The target was a DUF2190 family protein from Alphaproteobacteria: MRNYVQHGNIVDLTAPLAGVVSGEGFLTGDLFGVAATDASAGQKVSTYLEGVFNLPKVTGAGLIEGQKVFWDATAKKVTASDTGNTLIGHAVETAAAAAVSVAVRLAR

The starting binder was a nanobody (VHH): QVQLVESGGGLVQAGGSLRLSCAASGSDFIILAMGWYRQAPGKERELVAAIVSDGRTTYADSVKGRFTISRDNAKNTVYLQMNSLKPEDTAVYYCNFELTVFFGGRSRYGDYWGKGTPVTVSS

A model of the two together, with the target as the first chain:
Amino acid sequence: MRNYVQHGNIVDLTAPLAGVVSGEGFLTGDLFGVAATDASAGQKVSTYLEGVFNLPKVTGAGLIEGQKVFWDATAKKVTASDTGNTLIGHAVETAAAAAVSVAVRLAR
Amino acid sequence: QVQLVESGGGLVQAGGSLRLSCAASGSDFIILAMGWYRQAPGKERELVAAIVSDGRTTYADSVKGRFTISRDNAKNTVYLQMNSLKPEDTAVYYCNFELTVFFGGRSRYGDYWGKGTPVTVSS
Repeated sequence: MRNYVQHGNIVDLTAPLAGVVSGEGFLTGDLFGVAATDASAGQKVSTYLEGVFNLPKVTGAGLIEGQKVFWDATAKKVTASDTGNTLIGHAVETAAAAAVSVAVRLAR
Repeated sequence: QVQLVESGGGLVQAGGSLRLSCAASGSDFIILAMGWYRQAPGKERELVAAIVSDGRTTYADSVKGRFTISRDNAKNTVYLQMNSLKPEDTAVYYCNFELTVFFGGRSRYGDYWGKGTPVTVSS
């Protein structure tokens, strides 16, 4: 394939103005990923676009295994609410309303 | 619809100062972060300074001690005070806001950019 560049499961993206720490989810425009390393604002950071990650979750509502989940960029947390939030994939476990994290399979 | 308007650029002698400003207006939004990038002819765009909603700041090494980023949250405005300017600071300066914009009961996270304001520093 002459137009093939790379697998696309990990790409270098520009860290947001707040920076990122390793394992943190973040958005580059509409693209969600998990930082492989720490990076300061404007630096390139190796970013996982695929995989299953434990991510922080909004408390007060449960999630059901297989449910679509969204990223609240203001709270930096996974939520069931699509209002104001970017689709990032699916919960791969049921999480109680009080749970502070959830395993998420990132949307391809 | 969000609009970003930069101002304050221009021509200045080396050693001089300029103050850039950038105001966001339009739709209802929350500001997550604001920053300044610059691009000189033939070079890639580079981060100059950033300020996040909690007040933390970041500066490029080349401008530390000379440039100061600040904000006025009531005016949705970010500033860049540029002191001790050098010919190497000559570039087009772009403001950048990371916003959550609200519309029709929905919202969207996004990066928003100004059109750029030229700064020329002469010897």

The site of interest lay mostly in the target's loops, with some strand residues alongside. It included the nonpolar run A15 to A18, the stretch L27 to D30, the small pair A41 and G42, the group A73, T74 and K76, and the largely polar run D82 to T86.

All structures and binding effects described here were computed, not measured. Numbering is sequential along each chain and follows no antibody scheme, and residues belong to the binder unless labelled as the target's. Each variant was built on and compared with the working design, meaning the best one so far. At first this was the starting nanobody, which could not be placed reliably on the target.

The first variant carried R56F in CDR2, and its predicted affinity decreased relative to the working design. A flexible, positively charged side chain became an aromatic ring. Neither version had a dependable position on the target, so no contact could explain the drop.

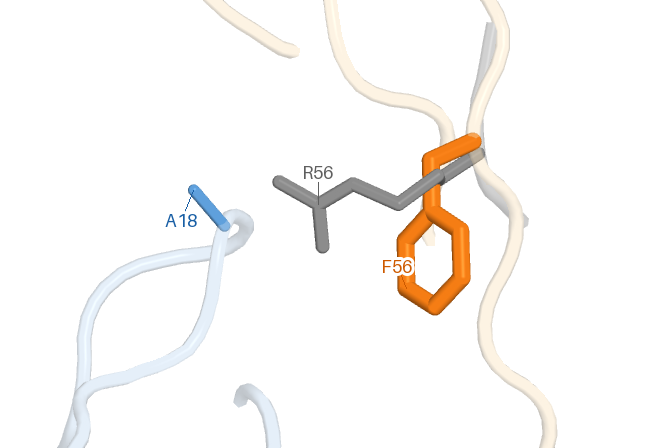
R56F is shown with target A18, with the old side chain gray, the new one orange and the target blue, as in every close-up. Dashes in these pictures mark polar contacts in a single prediction; the description keeps to bonds found in a majority of the models.

In modelled binding, the G35S, R56Y and S107I variant was impaired. It added a small hydroxyl side chain in CDR1, replaced a CDR2 charge with a ring, and made a CDR3 position hydrophobic. The binding geometry remained uncertain, and the mutations' effects could not be separated.

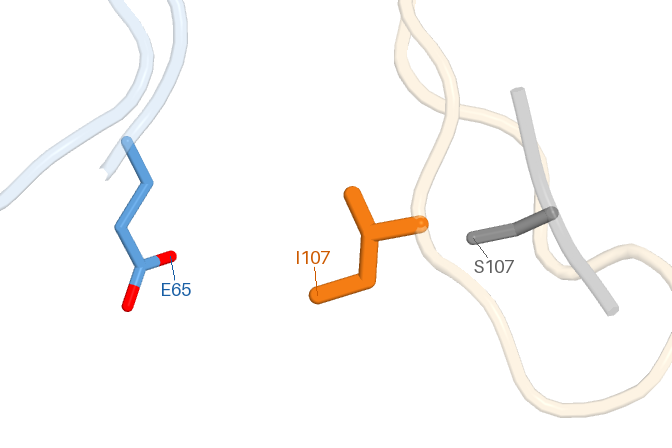
S107I is shown with target E65, the old binder overlaid on the new pose.

E98L, in CDR3, made predicted binding weaker. Leucine removed a negative charge and a side chain able to accept hydrogen bonds, but without a trustworthy pose it was unclear whether either mattered.

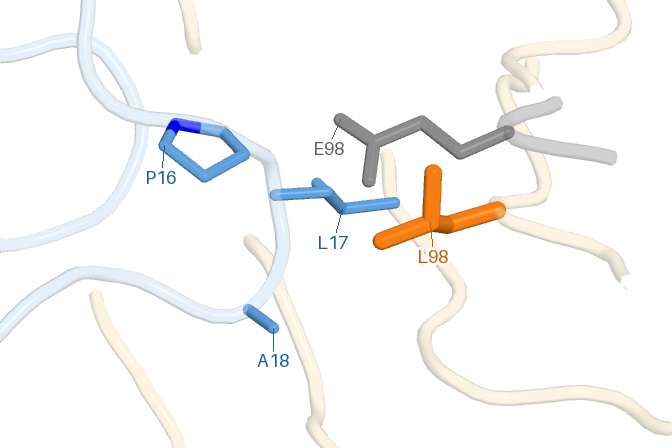
E98L is shown with target P16, L17 and A18.

With M34A in CDR1 and F103Y and R106S in CDR3, predicted affinity roughly matched that of the working design. Shortening the methionine and arginine and adding a hydroxyl to the ring still gave no settled placement. The starting sequence was kept.

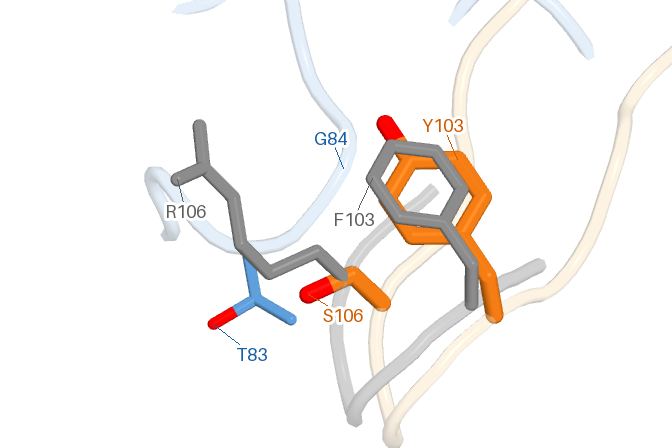
R106S and F103Y are shown with target T83 and G84.

Computed binding improved for the D111E variant. The binder now had a credible pose, in which E111, in CDR3, hydrogen-bonded to the backbone of target G29. Glutamate has the same charge as aspartate but is one methylene longer, so extra reach probably made the difference. This variant became the working design.

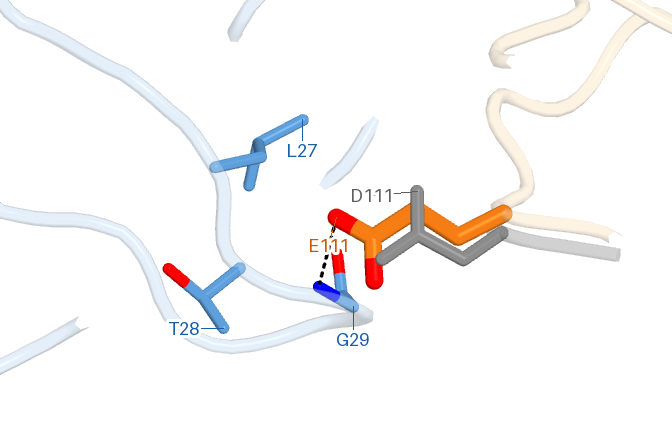
D111E is shown with target L27, T28 and G29.

A33I and R106H together made predicted binding much weaker. Beforehand, A33 in CDR1 had rested against target L17, and R106 in CDR3 against target T83. Afterwards the binder could no longer be placed reliably. A branched isoleucine may have crowded target L17, or histidine may have lacked arginine's reach.

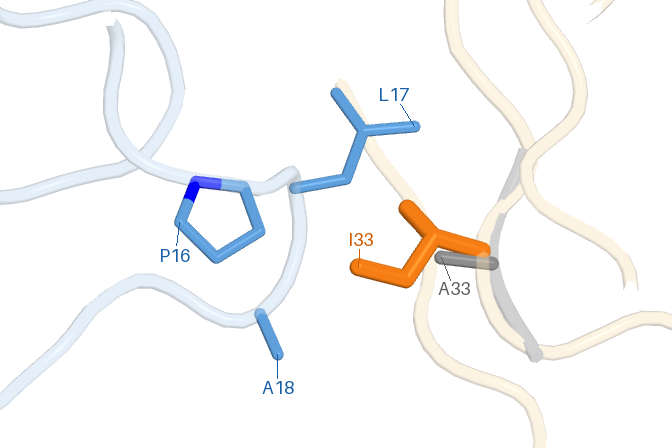
A33I is shown with target P16, L17 and A18, the variant overlaid on the earlier design's pose.

The next variant combined L32H, A33D and S107H, and its predicted affinity increased greatly. In CDR1, L32 had simply leaned on target T74, whereas H32 hydrogen-bonded to that threonine's side chain and backbone and sat against target A73. D33 kept alanine's contact with target L17 and added a salt bridge to target K76. In CDR3, S107 had only grazed the target, but H107 hydrogen-bonded to the backbone of target D82, G84 and N85 and lay against target T83 and G84.

Elsewhere, T100 and F102 met target G84, while E98 left target P16 and E111 lost its bond to target G29. Polar groups reaching suitable partners plausibly outweighed those losses, although no single mutation could be credited. All three were carried forward.

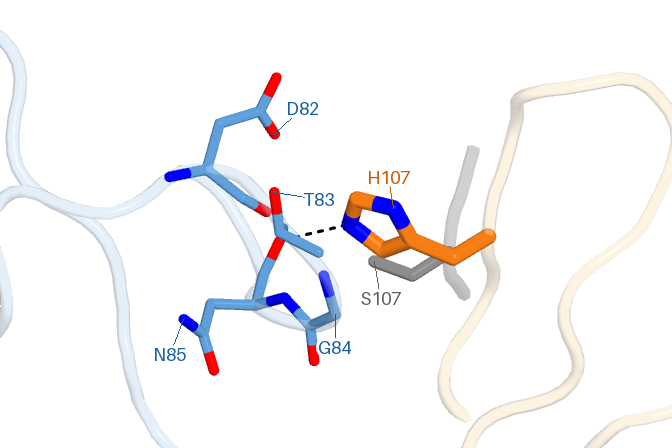
S107H is shown with target D82, T83, G84 and N85, the old binder overlaid on the new pose.

Modelled binding was badly impaired in the I30L, D33N and H107Y variant. Residue 30 lost its faint contact with target T74. Neutral N33 stayed against target L17 but could not form the salt bridge, and Y107 replaced histidine's network with a backbone-to-backbone bond to target G84. The pose shifted, and H32 lost its hold on target A73 and T74. New contacts from L47 to target G42 and from T100 to target T74 evidently did not compensate.

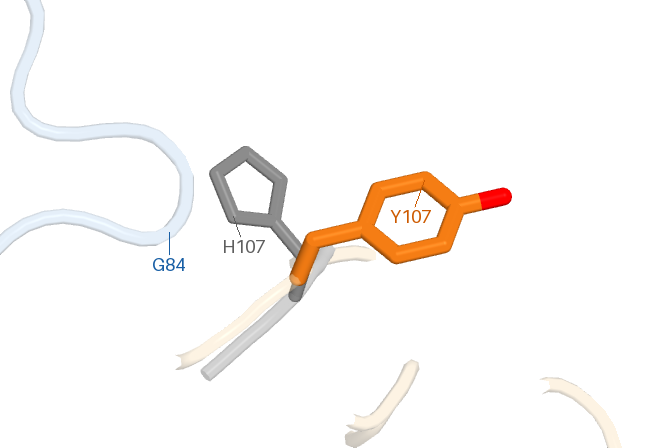
H107Y is shown with target G84, the old binder overlaid on the new pose.

I31Q with A50L made expected binding far weaker, and the pose became uncertain. I31 had only brushed target T74, while A50, in CDR2, had fitted against target L17. Leucine may have been too large for a space that suited a methyl group, though the glutamine could also have contributed.

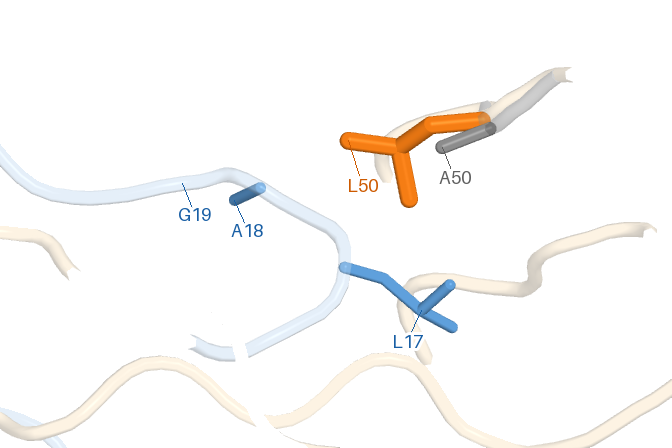
A50L is shown with target L17, A18 and G19, the variant overlaid on the earlier design's pose.

With H32I and H107S, predicted affinity fell sharply below that of the working design. The hydrogen bonds of both histidines disappeared, leaving I32 just skimming target T74 and S107 just skimming target T83 and G84. D33 also lost its salt bridge, Y37 its contact with target L17, and T100 its contact with target G84. This suggested that one or both histidines helped hold other residues in position.

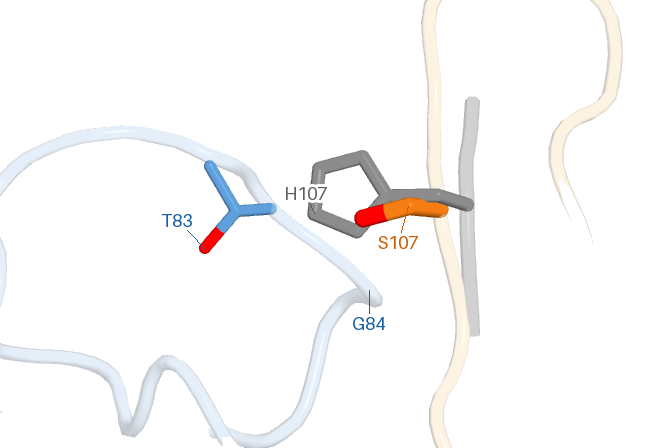
H107S is shown with target T83 and G84, the old binder overlaid on the new pose.

The D28I and V52I variant showed improved binding in the model. Residue 28, in CDR1, had no consistent target contact before or after. In CDR2, V52 had touched target A18, and the slightly larger I52 reached target L17 as well. E98 returned to target P16, and E111 regained its bond to target G29 while settling against target T28. Fuller hydrophobic packing at 52 was a reasonable explanation, but an indirect effect of D28I could not be excluded. Both mutations entered the working design.

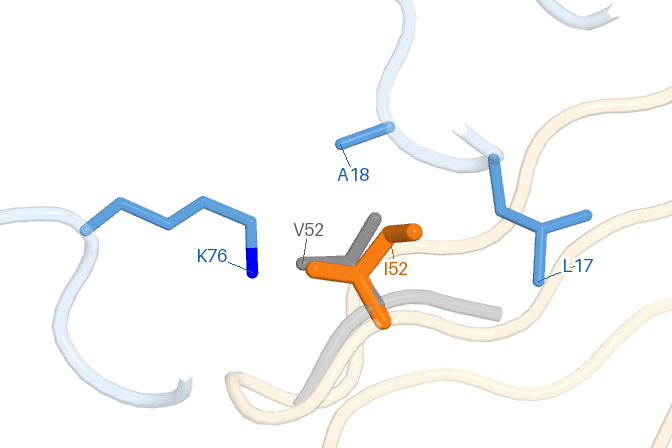
V52I is shown with target L17, A18 and K76.

H107T made predicted binding much weaker. H107 had lain along target D82 to N85, hydrogen-bonding to that loop's backbone, whereas threonine merely touched target G84. T100 also came away from target G84, and E111 from target T28. As a lone mutation, this isolated the importance of position 107. Histidine probably offered a combination of reach and bonding geometry that serine, threonine and tyrosine lacked.

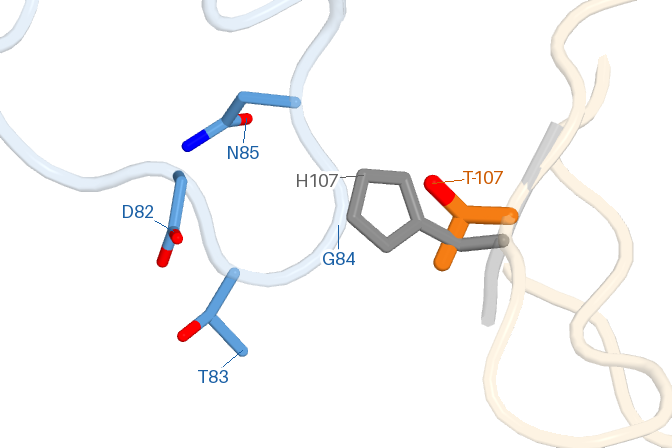
H107T is shown with target D82, T83, G84 and N85.

A variant with S53R, T58S and Y109W had greatly decreased predicted affinity and no dependable pose. In the working design, S53 had hydrogen-bonded to the backbone of target T74, T58 had lightly touched target L17, and Y109 had nestled against target L27, G29 and A73. Added bulk at 53 or 109 may have spoiled the fit.

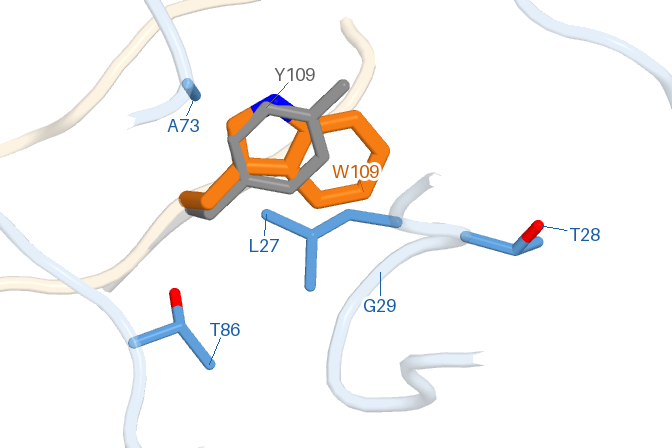
Y109W is shown with target L27, T28, G29, A73 and T86, the variant overlaid on the earlier design's pose.

Computed binding was severely impaired for D33E with Y109V, and the binder's placement became unreliable. Glutamate kept the charge that D33 had presented to target K76, but its length may have fitted poorly beside target L17. Valine removed the broad ring that had covered target L27, G29 and A73. Either mutation could have been responsible.

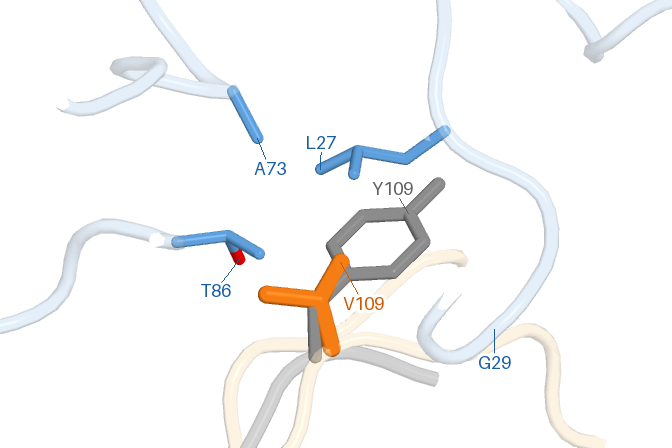
Y109V is shown with target L27, G29, A73 and T86, the variant overlaid on the earlier design's pose.

I52L and Y109I made modelled binding far weaker, leaving no trustworthy pose to inspect. Leucine rearranged the branching of the side chain that had met target L17 and A18, and isoleucine replaced the flat ring beside target L27. Both replacements were hydrophobic, so shape probably mattered at one or both positions.

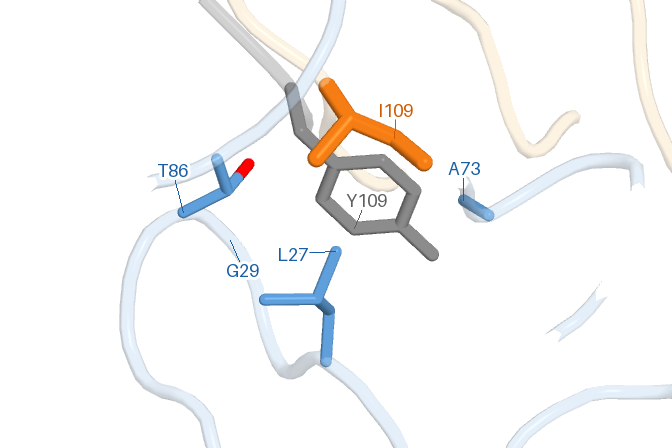
Y109I is shown with target L27, G29, A73 and T86.

With S53D alone, predicted affinity dropped steeply and the pose was no longer well defined. Serine's hydroxyl, which had bonded to the backbone of target T74, can donate a hydrogen bond, whereas a charged aspartate can only accept one. The position likely needed a small, neutral polar group, even with the positive target K76 nearby.

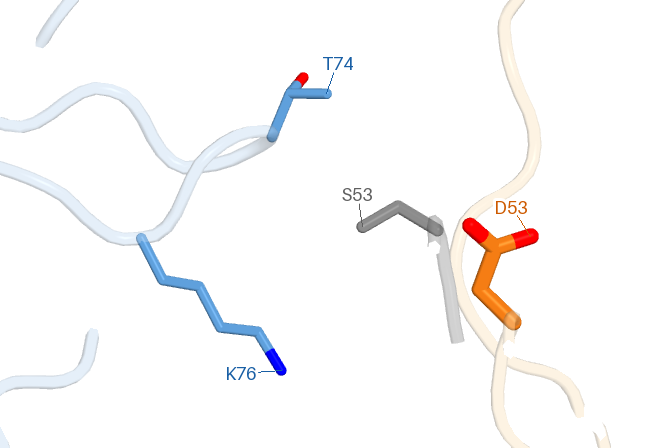
S53D is shown with target T74 and K76.

Expected binding was heavily impaired in the H32L, D33A and E111D variant, which restored the starting residues at those positions. It replaced the side chains that had bonded to target T74, K76 and G29, respectively, and no reliable pose remained. H107 and I52 were still present, so they were apparently not enough to anchor the binder.

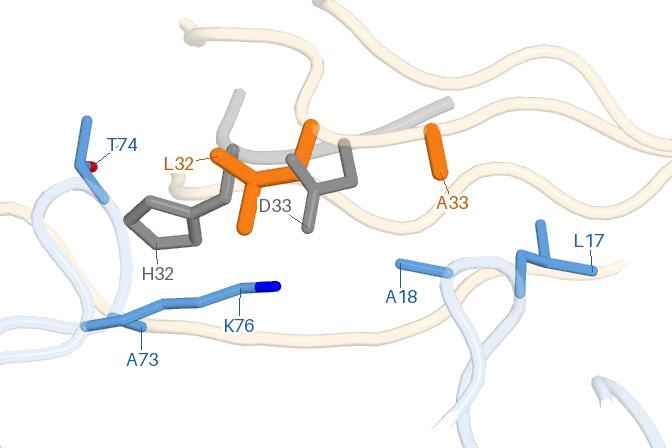
D33A and H32L are shown with target L17, A18, A73, T74 and K76.

I52R with E111Q made predicted binding much weaker. R52 kept contact with target A18 but exchanged target L17 for target K76, a potentially unfavorable meeting of positive charges. Q111 lost glutamate's contacts with target T28 and G29 and only grazed target P16 and L17. Framework Y37 also parted from target G42, and E98 from target P16.

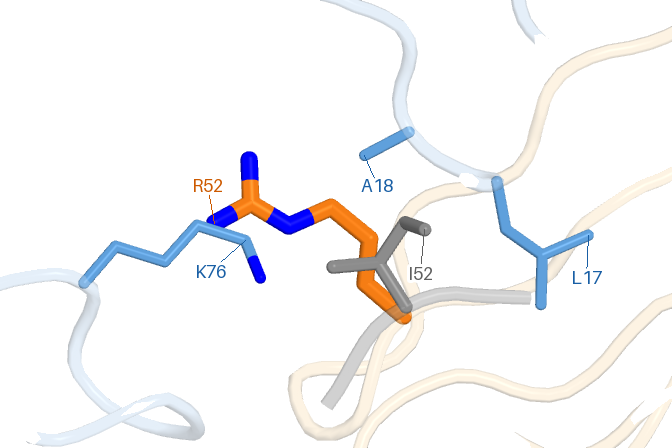
I52R is shown with target L17, A18 and K76.

For the variant carrying E98F and Y109V, predicted affinity decreased greatly. E98 had lain against target P16 and L17 and hydrogen-bonded to the latter's backbone. F98, whose ring could not make that bond, met target L27 instead. V109 kept target L27 and G29 but traded target A73 for target D30. H32 gained packing against target T74 and S53 a bond to target K76, while Y37 lost target G42 and I52 lost target L17. A looser grip around target L17 may have explained the decline.

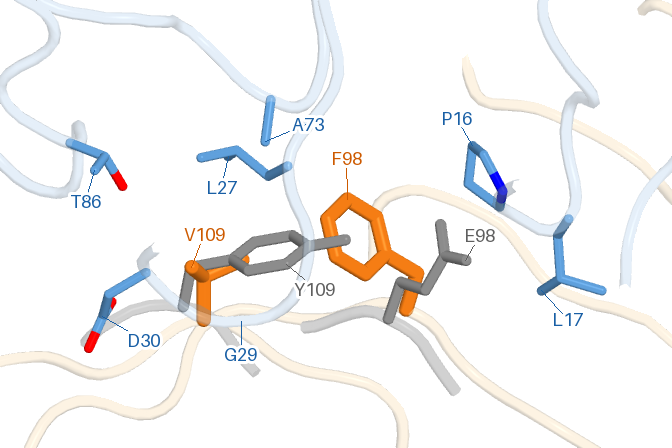
Y109V and E98F are shown with target P16, L17, L27, G29, D30, A73 and T86.

The best design overall carried D28I, L32H, A33D, V52I, S107H and D111E. It had a confidently modelled interface and was predicted to bind far better than the starting nanobody.

Its sequence was: QVQLVESGGGLVQAGGSLRLSCAASGSIFIIHDMGWYRQAPGKERELVAAIISDGRTTYADSVKGRFTISRDNAKNTVYLQMNSLKPEDTAVYYCNFELTVFFGGRHRYGEYWGKGTPVTVSS

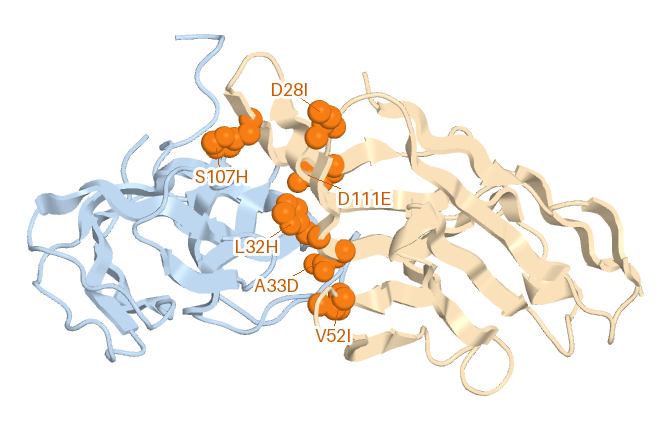
The whole final complex is shown with the target pale blue, the binder pale orange and the side chains that differ from the start as orange spheres.

Taken together, the predictions favored a binder that surrounded target L17 with closely fitting side chains and offered hydrogen bonds to the target's exposed backbone. D33, Y37, A50, I52 and E98 all gathered on that leucine, with a small residue preferred at 50 and a branched hydrophobic one at 52. The framework took part too, through Y37 at target G42 and L47 at target A41.

Single mutations gave the clearest support for histidine at 107 along target D82 to N85, serine at 53 against the backbone of target T74, and glutamate at 111 reaching target G29. Grouped mutations also favored histidine at 32 for target T74, aspartate at 33 for target K76, and a tyrosine ring at 109 over target L27, G29 and A73. R56 and E98 bonded to the backbone of target A18 and L17, respectively. R108 formed a salt bridge with target D30, and T100 and F102 rested on target G84, but these three positions were never varied.

The predictions argued against shortening 107, placing a charge at 53, or making 56 or 98 hydrophobic. Less certainly, because the mutations came in groups, they disfavored enlarging 50, putting leucine or arginine at 52, replacing H32 or Y109, and changing the length or charge of the acids at 33 and 111.